Scientist: What is the target?

Colleague: A bacterial dTTP/UTP pyrophosphatase, an enzyme that hydrolyzes those nucleotides. The site is an exposed strand edge flanked by helices.

Scientist: Here is the target sequence: MDLERRYILASKSPRRVELLTNLGLEFDTIPSDINENIEREGTFGDFVEKLAYLKGSDIAKKVKNRVIISSDTIVVLGDRILTKPKSSKEAFDTLKLLSGKKHQVYTSVSIIDQENSIVSVDHVKTDVFFEEMSNNDIEWYISTSEPFDKAGSYGIQGKGSRFIKRIDGCFFAVMGFPVSKFVKMMSKIGIKI

And the starting minibinder, our first baseline: MTEQEEILEAFDEMIKKRIKFRLKKDDLEGIFVYRRKGSKLEAEFYNEKGEKVDEAEEELKKR

The predicted pose of the binder on its target:
């Protein structure tokens, strides 16, 4: 029987699917298709929240009476947003920049409750500290292919975990979804999960 | 434009105004909730302790 779920995750990220599934939430997955190349206004947090809302809003225009959950993740070093690498060279250069340094991961959540006309948008900032990485370390990691679907050319929980010295913030936000913030946001809009 | 699209655009405008919202006094971390109540849009901001620390409202119908 094909019953529509109350919740929609507007993302194709396997990590976000896993994290929401682990909360016991039943949802449909309908990835958004928006132009993410927008001008940044305000802080990095404002920017990543705007992207999450646009993704959710795109889906909200196509469905009715659902709760749409969307998210966006950016990796920031200084004033630079580090995107998904387009090549092995870009991945190498990015990992070289991150080596032995602190950077920030911003992950946002947008929740649109259509039935009740409620929206909540927020983000989590996490400081991530890398170990020093030799050129051979970086080349090995790129050979795993793990960098290529991830902002900043790394994943915290996978093969790149050996390069994470420590974090200050939310581990799950660095994975791609700030689970505890999401639970608090749901509570503030009147949904207990 | 449907009513739903108008409401989503109005929420987008209220979210954009957050930059000019009274966030300059404190840390920007916290939870925003935006609600439609009739012809009004309301915004509430909750700090990291879960306390409501600011709010605003606007009229929806001027489009």

How do they meet?

Colleague: The binder's first strand pairs with the target's strand around V119, while its first helix lies across the target's Y53, A60 and K61. All structures and binding effects here come from computation, not experiment.

Scientist: Is binding lost with Q4N+F11D in the binder?

Colleague: Yes, predicted binding falls sharply, and the binder can't be placed reliably. Helix residue Q4 had hydrogen-bonded to the target's A60, V63 and Q114, while F11 rested against S117 and V119. Shortening one and charging the other could both hurt.

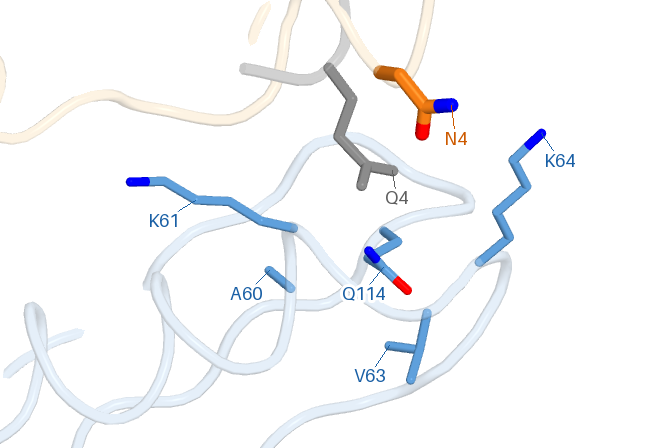
Q4N beside the target's A60, V63 and Q114, with the old side chain gray, the new one orange and target residues blue. In every panel, a dashed line is a polar contact in that particular model; the description keeps to bonds found in a majority of the models.

Scientist: What's the effect of L8I+L28F+F32I?

Colleague: Negative, by prediction. I8 keeps leucine's contacts with the target's Y53, A60, K61 and I112, I32 keeps its backbone bond to S120, and loop position 28 stays clear. The binder's Q4 loses its hydrogen bonds while F11 and D12 gain contacts, suggesting a shifted helix, but no single mutation can be blamed.

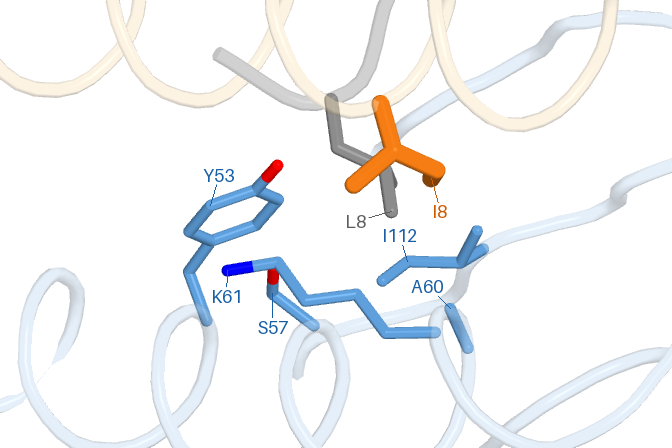
L8I near the target's Y53, A60, K61 and I112.

Scientist: Can you tell me whether Y34A improves or worsens binding?

Colleague: It greatly improves predicted binding and becomes the baseline. This strand position gives up side-chain contact with the target's V119 but keeps the backbone pairing. Despite some lost helix contacts, the binder's F11 now reaches the target's Y53 and I118, so removing the bulky ring may let the helix settle better.

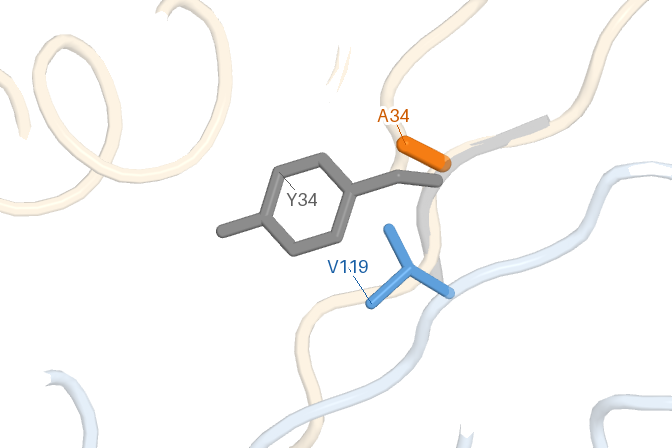
Y34A beside the target's V119.

Scientist: Does R35L cost us anything?

Colleague: Yes, a great deal of predicted binding. Either side chain at this strand position touches the target's I118, and the binder's E29 loses its hydrogen bond to the target's H123. That hardly explains so large a drop.

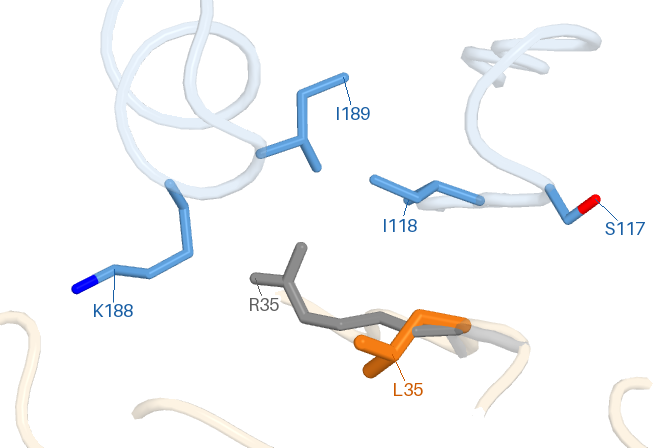
R35L near the target's I118, K188 and I189.

Scientist: Is binding lost with I31S?

Colleague: Yes, a steep decline is predicted. This loop isoleucine nestles against the target's D122, K181, K184 and M185. Serine retains only D122, probably being too small and polar to cover methionine and the lysines' hydrocarbon stems.

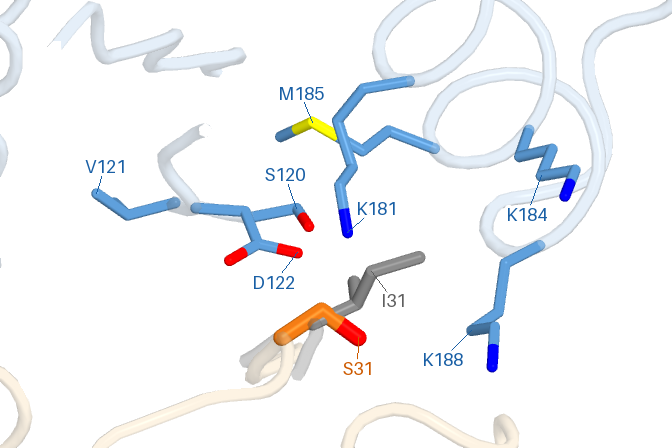
I31S near the target's D122, K181, K184 and M185.

Scientist: What's the effect of E29Q+I31L?

Colleague: Negative, in the prediction. Q29 still hydrogen-bonds to the target's H123. L31 touches D122, M185 and now K188, but loses K181, K184 and the backbone bond to D122. Isoleucine's shape may fit better, though this candidate doesn't isolate it.

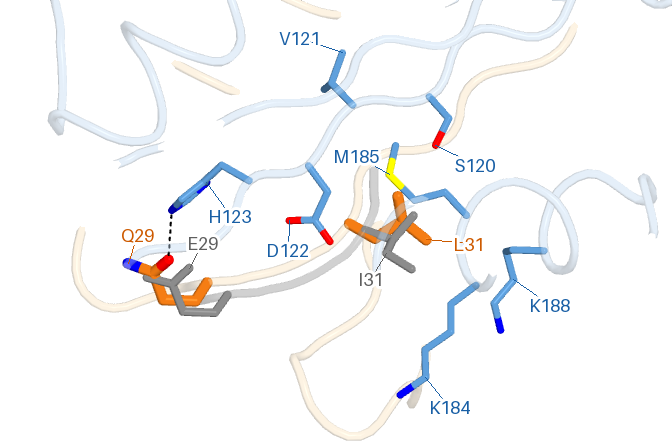
I31L+E29Q near the target's D122, H123, M185 and K188.

Scientist: Does Q4N+L8F improve or worsen binding?

Colleague: It's predicted to worsen it. The shorter N4 no longer reaches the target's backbone at A60 and V63. F8 adds contact with the target's S57 and I112 but loses the backbone bond to Y53. Either mutation could be responsible.

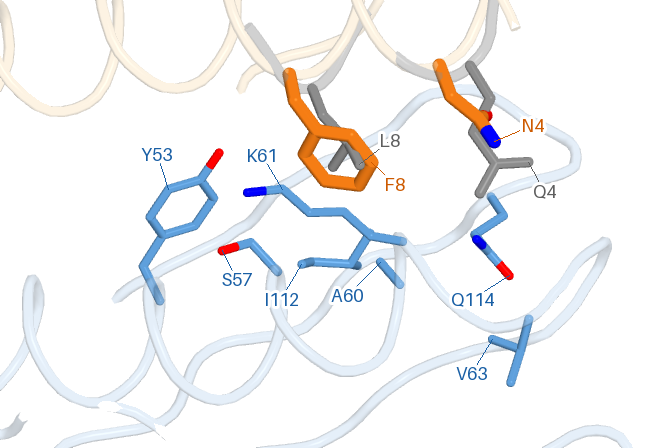
L8F+Q4N near the target's Y53, S57, A60, V63 and I112.

Scientist: Does I15V cost us any binding?

Colleague: Yes, predicted binding drops. From the binder's helix, isoleucine spans the target's Y53 and V121. Valine, one carbon smaller, reaches only Y53, presumably leaving this hydrophobic patch underfilled.

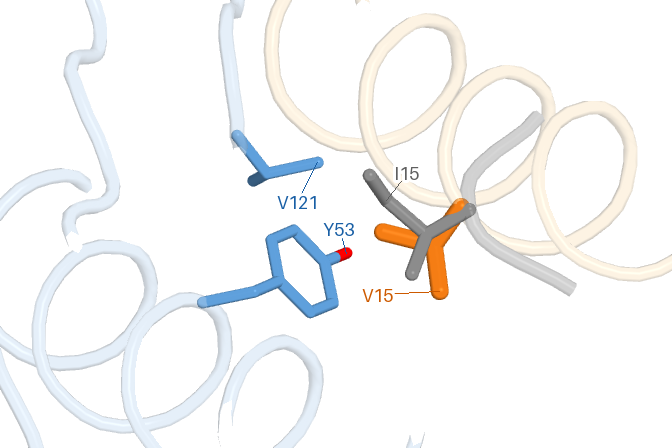
I15V with the target's Y53 and V121.

Scientist: Is binding lost with D12N+V33E+R36A?

Colleague: Yes, the predicted loss is severe, with no dependable bound arrangement. D12 had hydrogen-bonded to the target's Y53, V33 touched I189, and R36 paired with S117. A charge facing hydrophobic I189 is a plausible culprit, but the mutations can't be separated.

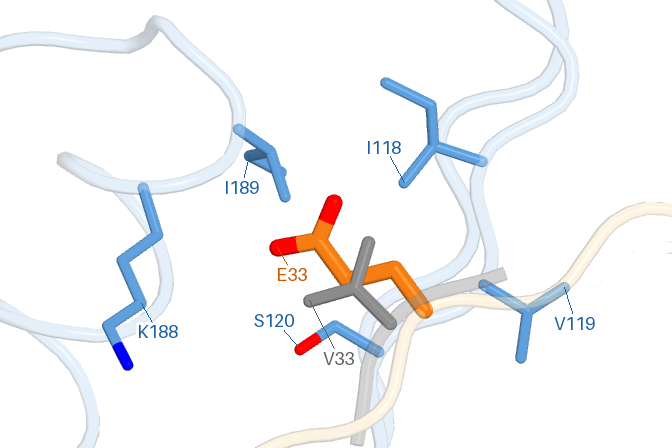
V33E near the target's I118, K188 and I189.

Scientist: What's the effect of K17F+F21R+E29D?

Colleague: Positive, as modelled, so this becomes the baseline. Helix positions 17 and 21 make no lasting target contact before or after, and the shorter D29 only grazes the target's H123. The binder's F11 gains contact with the target's I112, and I31 with K188, so the benefit may be indirect.

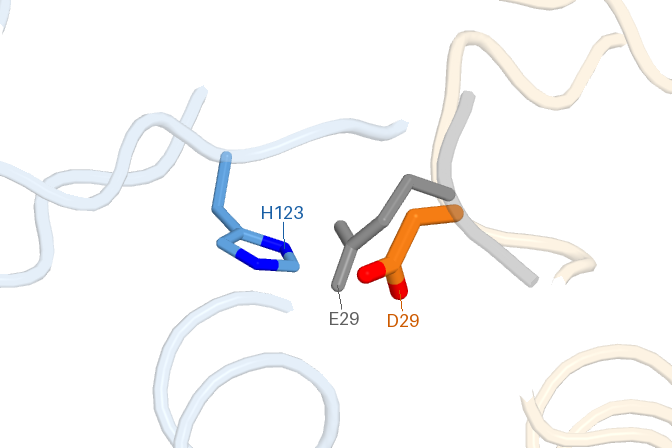
E29D beside the target's H123.

Scientist: Can you tell me whether E9Q+K16M improves or worsens binding?

Colleague: It improves predicted binding, and both mutations carry forward. Each removes a charge from the binder's helix, but neither position steadily touches the target, before or after. The contacts don't explain the gain.

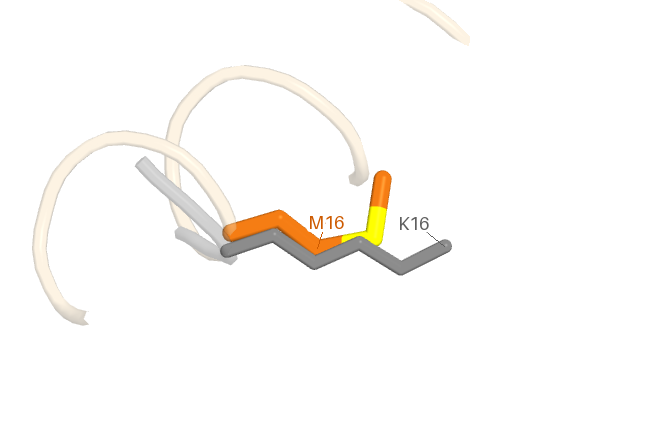
K16M, with no target residue close enough to draw.

Scientist: Does L8F alone cost us anything?

Colleague: Yes, binding is computed to weaken. Phenylalanine meets the same target residues as leucine, A60 and K61. The ring may simply be too bulky for that helix surface, which would fit the earlier L8F candidate too.

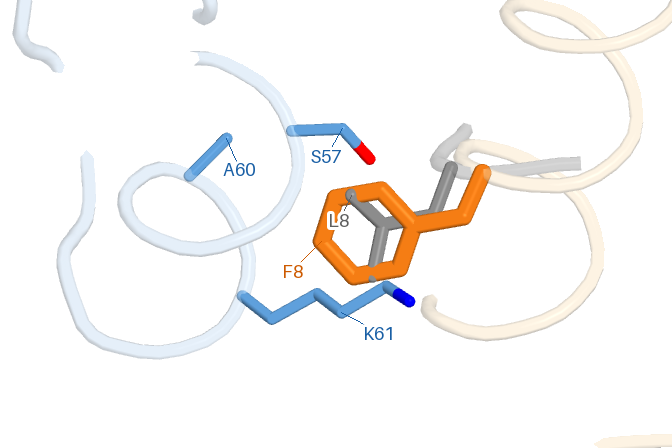
L8F near the target's S57, A60 and K61.

Scientist: Is binding lost with V33L+A34M+Y46K?

Colleague: Yes, heavily in the prediction, which leaves the binder's position uncertain. V33 had touched the target's I189, A34 paired with V119, and the binder's Y46, on its second strand, leaned against K188. Larger residues might crowd the strand pairing, and lysine might repel K188.

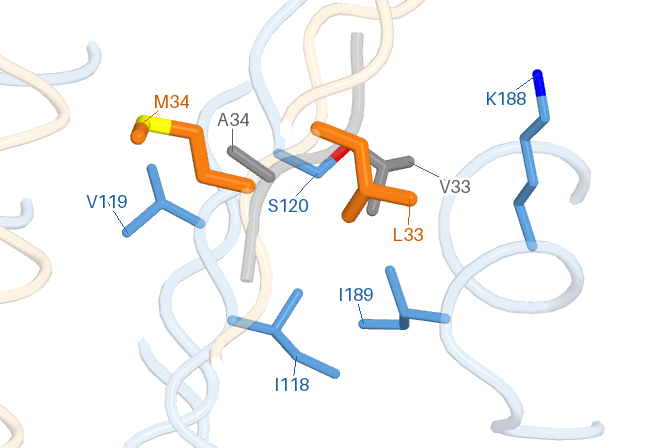
V33L+A34M near the target's V119, K188 and I189.

Scientist: What's the effect of R18K+F32N?

Colleague: Negative, and strongly so by prediction. Helix residue R18 forms salt bridges with the target's E49 and D122 and touches V121; lysine keeps only E49. N32 preserves the strand's backbone bonds but loses phenylalanine's side-chain contact with the target's V121. Uncovering that valine probably contributes.

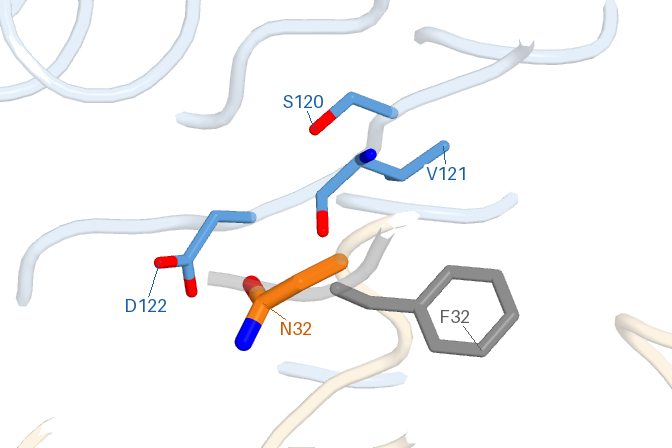
F32N beside the target's S120, V121 and D122.

Scientist: Does R22T+Y46R improve or worsen binding?

Colleague: It worsens predicted binding considerably. At helix position 22, a salt bridge to the target's D46 becomes a hydrogen bond. The binder's R46 loses tyrosine's contact with the target's K188, perhaps through charge repulsion, and the binder's G50 loses its backbone bond to that lysine.

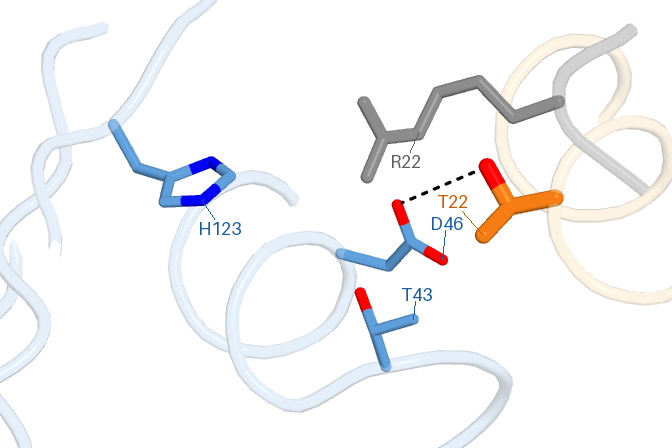
R22T near the target's T43, D46 and H123.

Scientist: Does F11M+G50S cost us anything?

Colleague: Yes, a large loss is predicted. M11 keeps the target's Y53, S117 and V119 but trades I112 for I118, while loop residue S50 retains the backbone bond to K188. The rigid ring or glycine's backbone freedom may matter, but the contacts don't say which.

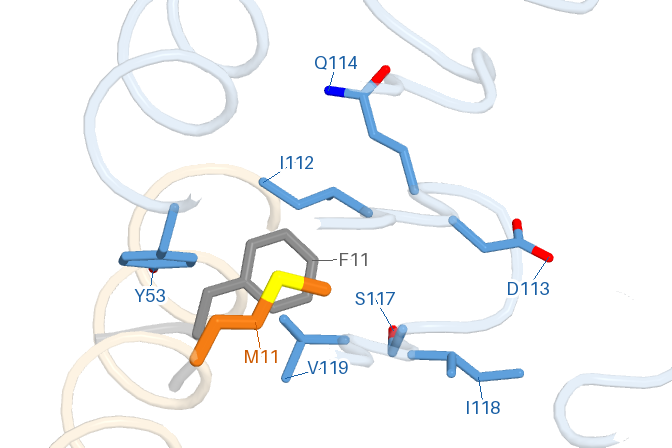
F11M among the target's Y53, I112, S117, I118 and V119.

Scientist: Which design comes out best overall?

Colleague: The one carrying E9Q+K16M+K17F+F21R+E29D+Y34A. It has a confidently modelled interface and is predicted to bind far better than the start.

Its sequence is: MTEQEEILQAFDEMIMFRIKRRLKKDDLDGIFVARRKGSKLEAEFYNEKGEKVDEAEEELKKR

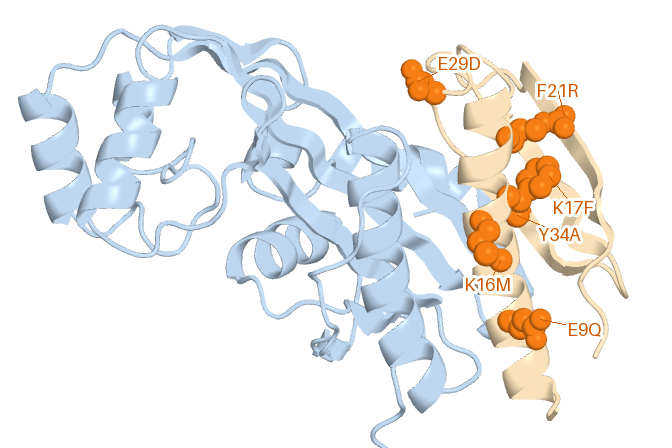
The final complex, with the target pale blue, the binder pale orange and side chains that differ from the start as orange spheres.

Scientist: So what does this target want from a binder?

Colleague: The predictions favor backbone pairing between binder positions 32 to 36 and the target's S117 to V121, with small alanine at 34 and arginine kept at 35. They favor well-fitted hydrophobic side chains: leucine at 8 against the target's A60 and K61, isoleucine at 15 spanning Y53 and V121, and isoleucine at 31 against M185 and its neighboring lysines.

Less certainly, because these changed only in combination, they favor the binder's F11, F32 and V33 over hydrophobic patches, D12 by the target's Y53, R18 and R22 facing its acidic residues, and the binder's Y46 and G50 by the target's K188.

They argue against bulk at binder positions 8 and 34, smaller side chains at 15 and 31 and, tentatively, charges over hydrophobic patches or a positive residue at 46 facing the target's K188.